# Antibody side chains against the heme-degrading monooxygenase HmoA

This site on HmoA, a heme-degrading monooxygenase from Actinomycetes, poses a mixed chemical problem. Aromatic and aliphatic side chains lie beside helices bearing glutamates and arginines, a proline-rich loop and a strand edge. An antibody has to cover the nonpolar surface while leaving the charges with either partners or water.

Target sequence: MILEVALIDIRPGEEEAFAAAYRKAHPIVRGTPGFRSIRMTRGVESPSRFVLLVEWDSVEAHLENFRASERFNEWRGLIGQYFAGPPLVEHFTDVPTDA

Starting antibody Fv: VH: QVQLVQSGAEVKKPGASVKVSCKASGYIFTLGYLHWVRQAPGQGLEWMGYILPINGGTNYHQNFKDRVTMTRDTSISTAYMELSRLRSDDTAVYYCARSNPRHLWYNSLDPWGQGTTVTVSS VL: DIVMSQSPSSLSASVGDRVTITCKSSQSLSQSQSLGIKPAWYQQKPGKSPKLLIYWNSYLQSGVPDRFSGSGSGTDFTLTISSLQPEDFATYYCQQDYKGITFGQGTKLEIK

A model of the two together, with the target as the first chain:
Amino acid sequence: MILEVALIDIRPGEEEAFAAAYRKAHPIVRGTPGFRSIRMTRGVESPSRFVLLVEWDSVEAHLENFRASERFNEWRGLIGQYFAGPPLVEHFTDVPTDA
Amino acid sequence: QVQLVQSGAEVKKPGASVKVSCKASGYIFTLGYLHWVRQAPGQGLEWMGYILPINGGTNYHQNFKDRVTMTRDTSISTAYMELSRLRSDDTAVYYCARSNPRHLWYNSLDPWGQGTTVTVSS
Amino acid sequence: DIVMSQSPSSLSASVGDRVTITCKSSQSLSQSQSLGIKPAWYQQKPGKSPKLLIYWNSYLQSGVPDRFSGSGSGTDFTLTISSLQPEDFATYYCQQDYKGITFGQGTKLEIK
Repeated sequence: MILEVALIDIRPGEEEAFAAAYRKAHPIVRGTPGFRSIRMTRGVESPSRFVLLVEWDSVEAHLENFRASERFNEWRGLIGQYFAGPPLVEHFTDVPTDA
Repeated sequence: QVQLVQSGAEVKKPGASVKVSCKASGYIFTLGYLHWVRQAPGQGLEWMGYILPINGGTNYHQNFKDRVTMTRDTSISTAYMELSRLRSDDTAVYYCARSNPRHLWYNSLDPWGQGTTVTVSS
Repeated sequence: DIVMSQSPSSLSASVGDRVTITCKSSQSLSQSQSLGIKPAWYQQKPGKSPKLLIYWNSYLQSGVPDRFSGSGSGTDFTLTISSLQPEDFATYYCQQDYKGITFGQGTKLEIK
């Protein structure tokens, strides 16, 4: 399991429109082979900052099955207009808590 | 620092093939996309396609789809572009270039390799 | 493919001049809501590989002098050099990445 983390800054005053667009668009991500879960979170201290969290089977599932597909173009086309700047994206693995 | 170092110049006859290498260093080779772009003498930049090194998946521009093969060897962080059935109008400088793996919402190409001159003449 | 049309194709200017180069996409995406066209700009000097100057329409790549700036929206985008220097002699390319990668045809900048 791989966690994709995207840091997304939204233009001030457009946060609700972005959230509405995300609600319409997130099924595009859910339909992707290797998808596990998705959460969009909004900053408490910084209400124009959002963190997208997507679990994938692997980095390959994200990069090949989603990012390289027409699903990504559709996804970007629906929600990307609200971005104040380019999102930063990284992948994470769990730090184990039991042996 | 991130570097892409390409193989040396090639001179080929029409009908032959050429295989250009691009060795990457300074980043995790499997966490991004590597693009190939060519430039004929006095001309602009022409995108040929990319390879995704994690699994070898490719996306070729339609103009090259039937003649280009992009591969990689992850054990030596090296990508390859092979162009077959060469013609004189394939004479160009061929570049590899990296999409930044942390900027997955857009493609800007940085760095570029130094370029490989391929000359096709009879 | 989305065509990126640059203008002018060439120009001459003096050291210290303000220079603008424009790039227009063939697909408007009809609305300012489209994210798909956030161009990058490249500088290429004779015999050298291209160098990234601007990404995401207006963000300056690390190590690039702040006399370079990018702007625009919709289908119309601009690279500006606020005070031209002798080392800015080069060809400049815009690039889009919506539905594949295409480059503008280039603008050759000659310095008098």

Nothing is measured in a lab: the structures are predicted, and each effect is called from the modelled interface. Numbering runs sequentially along each chain rather than by an antibody scheme. Each design is built on and compared with the template, the best design so far.

## The helices, the proline loop and the aromatic pocket

Design 1 combines heavy p.Asn55Tyr with light p.Gln33His and p.Trp56Ser: a far worse predicted binder. Light Trp56 rests against target Phe83, Gly85 and Pro86, whereas serine holds no lasting contact. Heavy Tyr55 hydrogen-bonds to the backbone of target Glu60 and reaches Glu64, and light His33 only grazes target Lys24. Uncovering the proline loop is a plausible cost, although the changes cannot be separated. The starting Fv remains the template.

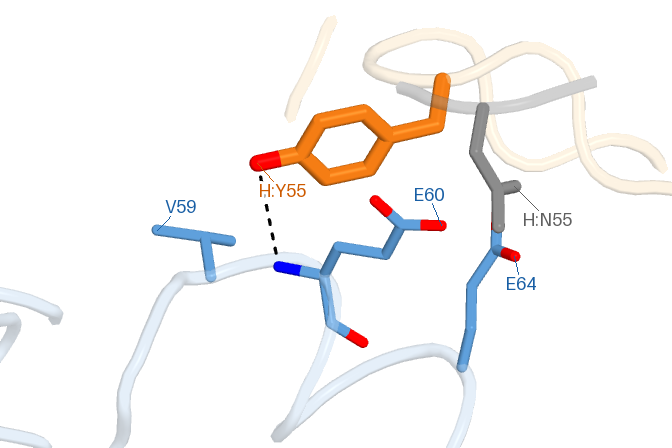
Heavy p.Asn55Tyr is shown with the old side chain gray, the new one orange, and target Val59, Glu60 and Glu64 blue. Only one of the repeated predictions is pictured each time, with dashes for its possible hydrogen bonds; the text counts only contacts that most of the models share.

For binding to the target, heavy p.Leu104Thr in design 2 is predicted to be detrimental. Leucine lies against target Leu63 and Val89. Threonine keeps the backbone hydrogen bond to target Arg67 and leans on that residue, but loses both aliphatic partners. It is probably too short to span them, and the template keeps leucine.

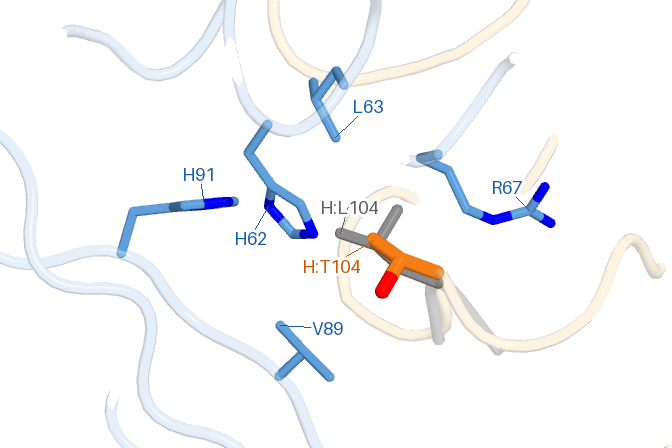
Heavy p.Leu104Thr is shown with target His62, Leu63, Arg67, Val89 and His91.

With light p.Lys99Thr in design 3, binding is expected to stay level with the template. Lysine only brushes target Asn73 and Arg76, and threonine makes no persistent contact, so there seems to be little to lose. The change is not kept.

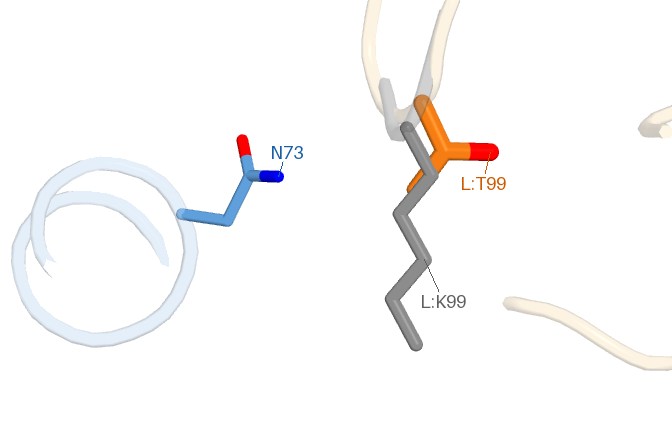
Light p.Lys99Thr is shown near target Asn73.

Design 4 carries heavy p.Leu31Thr, p.Leu52Gln and p.Leu104Val: a far worse binder in the model. Heavy Thr31 gives up a faint contact with target Val59, and heavy Gln52 keeps target Glu64 but loses Leu63. Heavy Val104 touches target Arg67 and Val89, yet also loses Leu63. As in design 2, poorer coverage of that leucine may be the cost, though no single change can be blamed. The template stands.

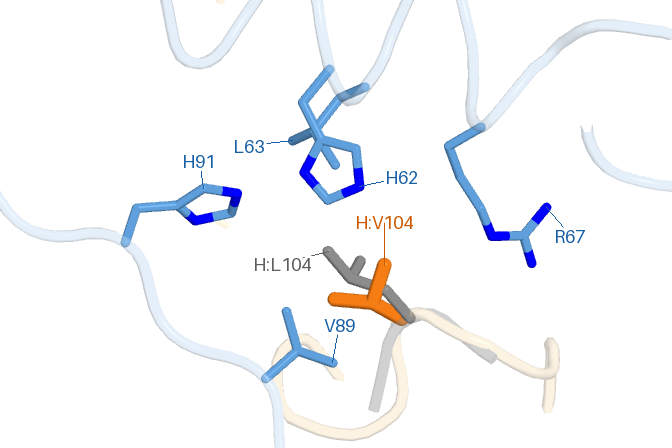
Heavy p.Leu104Val appears among target His62, Leu63, Arg67, Val89 and His91.

For predicted binding, heavy p.Trp105Phe with light p.Gln33Pro and p.Lys99Thr, design 5, is neutral. Heavy Trp105 occupies a pocket formed by target Phe72, Trp75, Arg76, Ile79, Phe83 and Pro87. Phenylalanine trades target Ile79 for Val89 and retains the backbone hydrogen bond to Arg76, suggesting that a smaller aromatic ring can serve. Neither new light residue engages the target, and none of the changes is adopted.

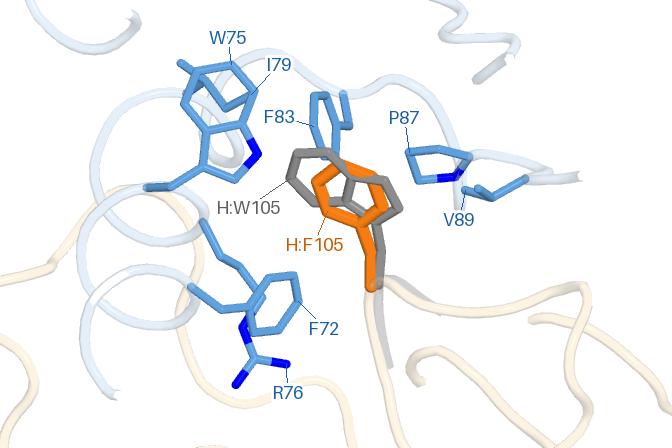
Heavy p.Trp105Phe is shown with target Phe72, Trp75, Arg76, Ile79, Phe83, Pro87 and Val89.

## Around target Leu63 and Pro86

Once heavy p.Thr30Ile is introduced in design 6, binding is expected to match the template. Both side chains at this CDR-H1 position merely skim target Leu63, so the added hydrophobic surface probably goes unused. Threonine stays.

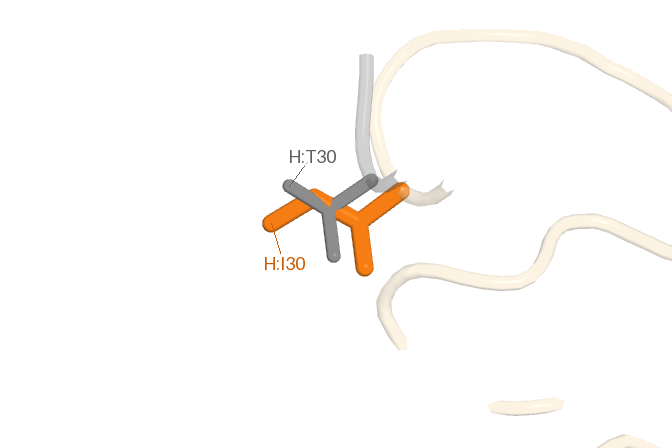
Heavy p.Thr30Ile is shown with no target residue close enough to draw.

Design 7 makes heavy p.Leu31Met, p.Leu52Asp and p.Trp105Leu: a far worse predicted binder. The model cannot place this antibody reliably, so its contacts are unknown. Judging from the template, aspartate would bring a negative charge beside target Leu63 and Glu64, and leucine would leave the pocket without an aromatic occupant. Either could hurt, and the design is set aside.

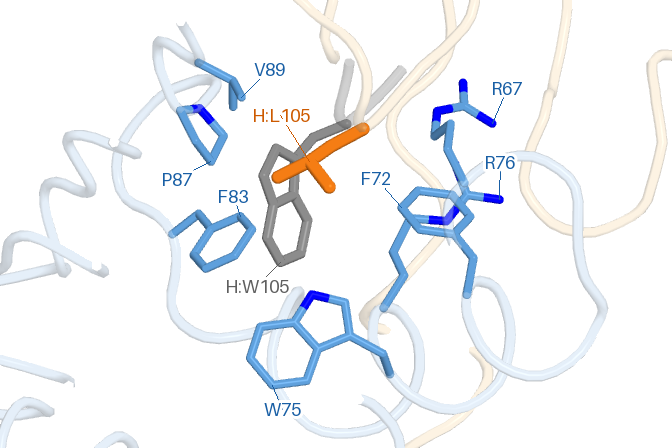
Heavy p.Trp105Leu is drawn with target Arg67, Phe72, Trp75, Arg76, Phe83, Pro87 and Val89.

For modelled binding, heavy p.Leu52Phe and p.Tyr106Glu with light p.Trp56Ile, design 8, is strongly detrimental. Again there is no dependable complex to inspect. In the template, heavy Tyr106 and light Trp56 both lie against target Pro86, and aromatic faces generally pair well with proline rings. Removing both may be costly, or heavy Phe52 may crowd target Leu63 and Glu64. Nothing carries forward.

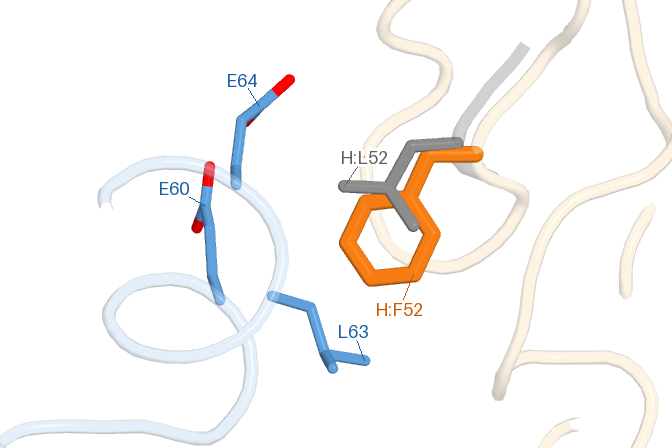
Heavy p.Leu52Phe is shown beside target Glu60, Leu63 and Glu64.

## CDR-L1 and CDR-H2 beside the helices

With light p.Gly36Val in design 9, binding is expected to increase relative to the template. Neither residue keeps a steady hold on the target, so contacts do not explain the gain. Replacing a flexible glycine with a beta-branched residue may restrict CDR-L1 to a useful shape. This design becomes the template.

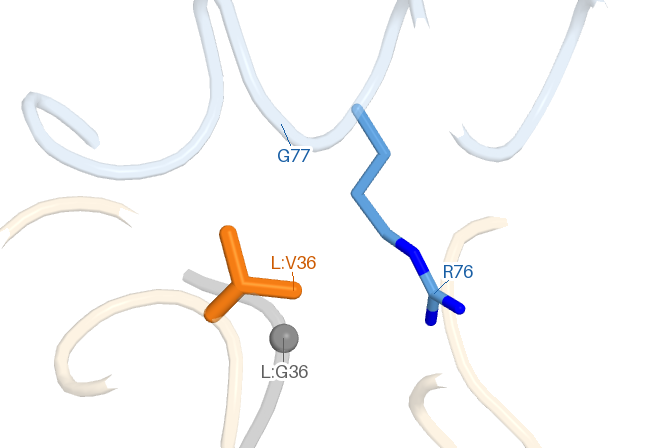
Light p.Gly36Val is shown near target Arg76 and Gly77.

Design 10 has heavy p.Leu52Ile: no appreciable change in predicted binding. Isoleucine stays against target Glu64 but loses Leu63. That contact thus appears dispensable from this position, at least while the side chain remains aliphatic and similar in size. The template keeps leucine.

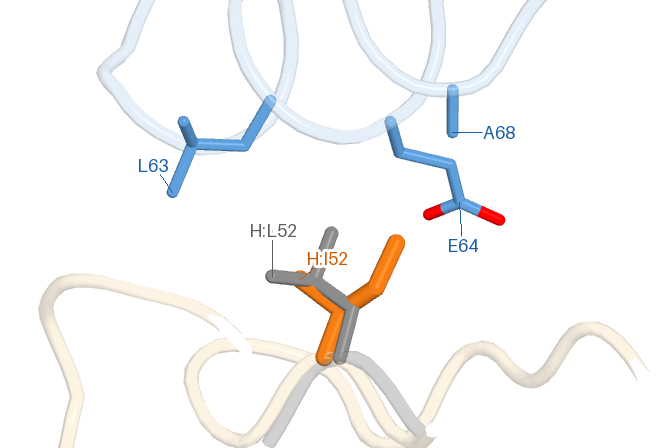
Heavy p.Leu52Ile is shown with target Leu63, Glu64 and Ala68.

For binding to the target, light p.Val36Ile in design 11 is computed to be neutral. Isoleucine reaches target Gly77 and Gly80, which valine does not, without a clear benefit. This fits the idea that the position acts through loop shape, with either branched residue sufficing. Valine stays.

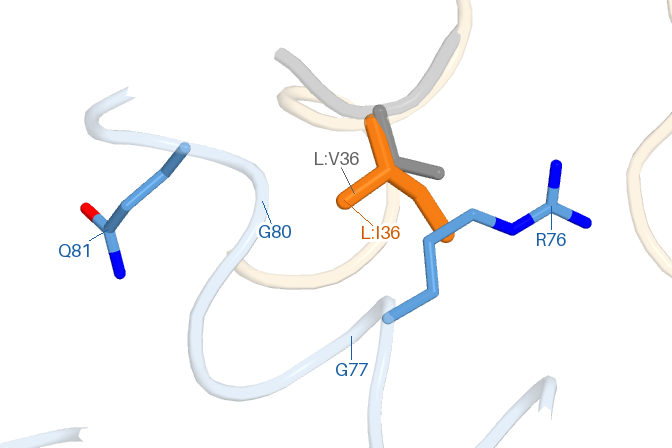
Light p.Val36Ile appears beside target Arg76, Gly77, Gly80 and Gln81.

Once heavy p.Thr30Asp, p.Leu52Tyr and p.Asn55Gln are combined in design 12, binding is expected to decrease. Heavy Asp30 and Tyr52 lose touch with target Leu63, and heavy Tyr33 loses its hydrogen bond to that residue's backbone. Heavy Gln55 still meets target Glu64 but no longer bonds to Glu60. Heavy Trp105 also shifts from target Arg76 and Ile79 toward Ala6 and Ile8. A disturbed fit along the helix is a reasonable reading, and the template is unchanged.

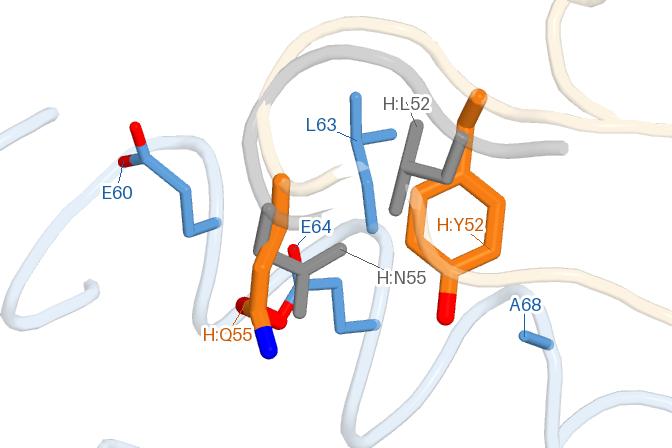
Heavy p.Asn55Gln and p.Leu52Tyr are shown with target Glu60, Leu63, Glu64 and Ala68.

## The loop, the strand edge and the acidic rim

Design 13 has light p.Tyr59Leu: essentially no change in modelled binding. Tyrosine in CDR-L2 covers target Gly85 and Pro86, while leucine covers only the proline, which seems to be enough. The hydrogen bond from heavy Asn107 to target Arg67 also disappears without an evident net cost. Tyrosine is retained.

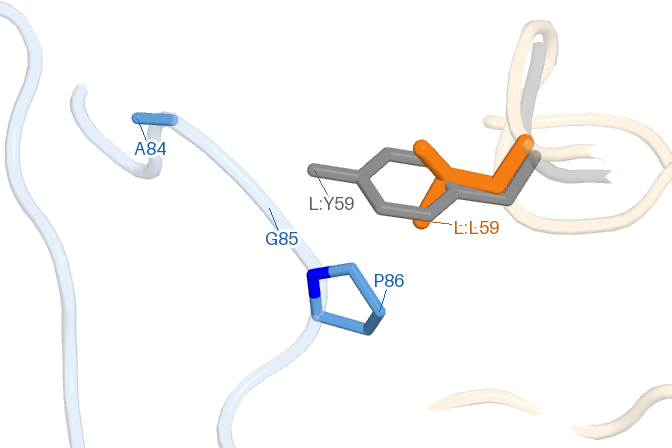
Light p.Tyr59Leu is shown beside target Ala84, Gly85 and Pro86.

For predicted binding, heavy p.Arg102Tyr in design 14 is neutral. The salt bridge to target Glu90 goes, but tyrosine lies across target Leu88 and Glu90, and the backbone-to-backbone hydrogen bond with Val89 survives. Neighbouring heavy His103 gains a hydrogen bond to the backbone of target Pro87. The new contacts may offset the lost charge pair, or that pair may contribute little. Arginine stays.

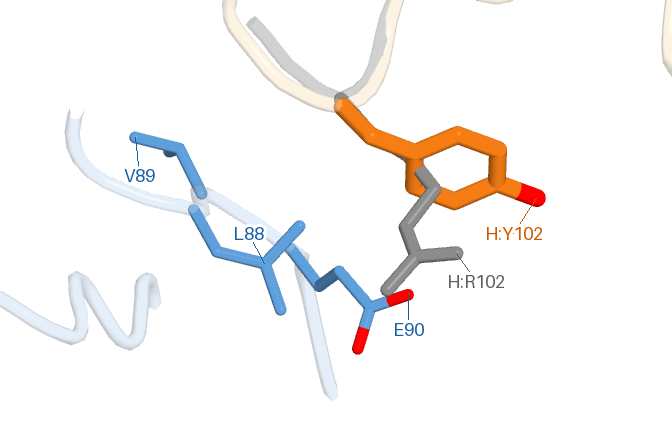
Heavy p.Arg102Tyr is shown with target Leu88, Val89 and Glu90.

With heavy p.Asn55Ser in design 15, binding is expected to rise above that of the template. Both residues touch target Glu60 and Glu64, but the hydrogen bond moves from Glu60 to Glu64. A compact hydroxyl donor may fit between these carboxylates more easily, consistent with the larger tyrosine and glutamine appearing only in poorer combinations. This design becomes the template.

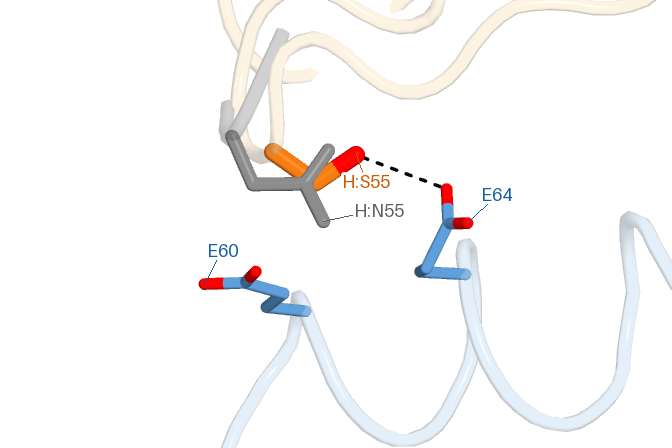
Heavy p.Asn55Ser is shown with target Glu60 and Glu64.

Design 16 has light p.Tyr55Gly: about the same predicted binding. In the current template this framework tyrosine only grazes target Pro86, and glycine makes no regular contact. The ring appears peripheral to the interface, and the change is not kept.

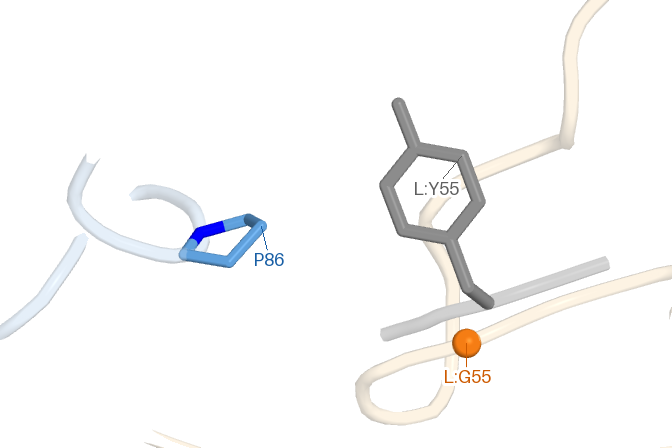
Light p.Tyr55Gly is shown near target Pro86.

## Around target Arg67

For binding to the target, heavy p.Asn107Ser in design 17 is predicted to be neutral. Serine hydrogen-bonds to target Arg67 as asparagine does, so the two seem interchangeable at this CDR-H3 position. The template keeps asparagine.

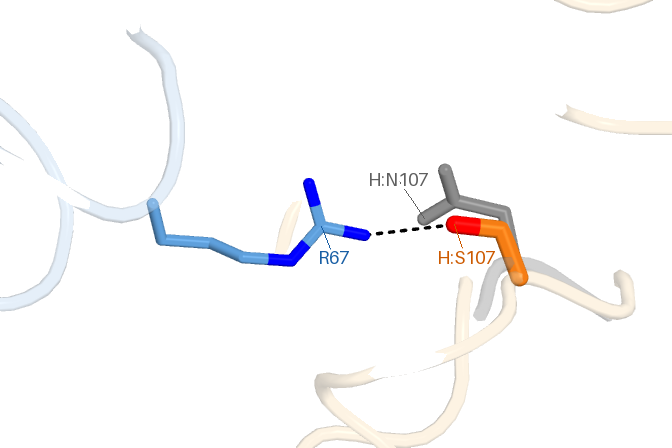
Heavy p.Asn107Ser is shown beside target Arg67.

Once heavy p.Leu52Ile, p.His103Leu and p.Asn107Leu are combined in design 18, binding is expected to increase. Heavy Ile52 retains target Leu63 and Glu64. Heavy Leu103 settles on target Pro86, where histidine only brushes Pro87 and Leu88. Heavy Leu107 exchanges the hydrogen bond to target Arg67 for nonpolar contact with it. Meanwhile, heavy Trp105 gains target Ala6 and Ile8 and stops leaning on Arg76, and heavy Tyr106 leaves target Pro86. Since heavy Ile52 alone is neutral in design 10, hydrophobic coverage by the CDR-H3 leucines is a plausible cause, but neither is isolated. All three changes are kept.

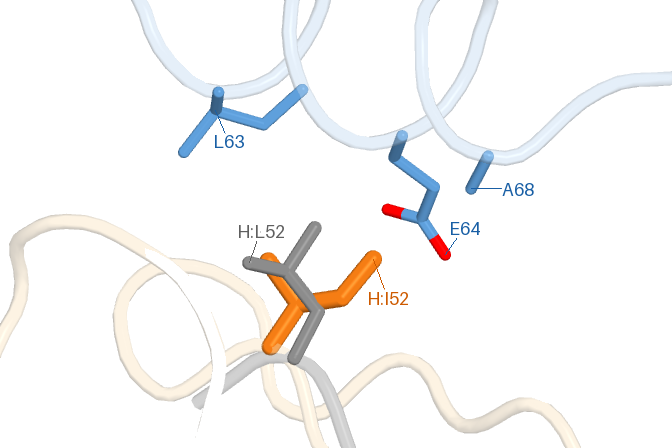
Heavy p.Leu52Ile is drawn beside target Leu63, Glu64 and Ala68.

## The whole interface

Design 18 is the best overall, with a confidently modelled interface and far better predicted binding than the start. It carries light p.Gly36Val and heavy p.Leu52Ile, p.Asn55Ser, p.His103Leu and p.Asn107Leu.

Final antibody Fv: VH: QVQLVQSGAEVKKPGASVKVSCKASGYIFTLGYLHWVRQAPGQGLEWMGYIIPISGGTNYHQNFKDRVTMTRDTSISTAYMELSRLRSDDTAVYYCARSNPRLLWYLSLDPWGQGTTVTVSS VL: DIVMSQSPSSLSASVGDRVTITCKSSQSLSQSQSLVIKPAWYQQKPGKSPKLLIYWNSYLQSGVPDRFSGSGSGTDFTLTISSLQPEDFATYYCQQDYKGITFGQGTKLEIK

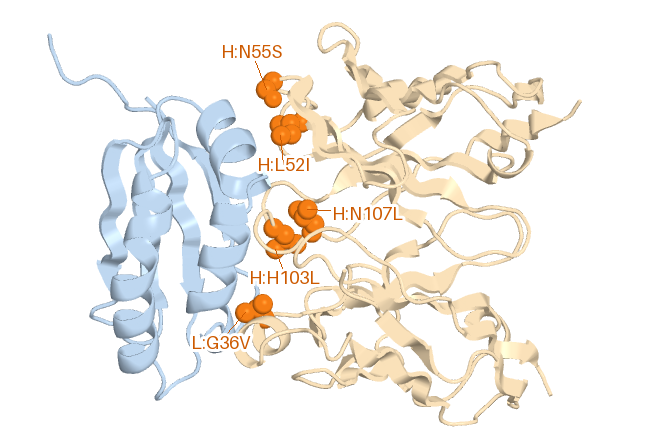
The final complex shows the target in pale blue, the antibody in pale orange, and side chains that differ from the start as orange spheres.

The predictions favor a largely hydrophobic CDR-H3. That means an aromatic residue at heavy 105 in the pocket around target Phe72, Trp75 and Phe83, and leucine at heavy 104 spanning target Leu63 and Val89. Leucines at heavy 103 and 107 are supported as part of a combination. Light Trp56 covers the proline loop, with tyrosine or leucine beside it at light 59. Polar contacts border this core: the backbone of heavy 102 pairs with target Val89, while heavy Tyr33 bonds to the backbone of target Leu63 and light Asp97 pairs with target Arg67 and Arg76. Neither of those last two antibody residues is varied.

Toward the edges, the predictions favor leucine or isoleucine at heavy 52, serine at heavy 55 beside the target's glutamates, and valine or isoleucine over glycine at light 36. They disfavor shortening heavy Leu104. On the weaker evidence of combined changes, they also argue against polar, acidic or aromatic residues at heavy 52, large residues at heavy 55, and removing the aromatic rings at heavy 105, heavy 106 or light 56.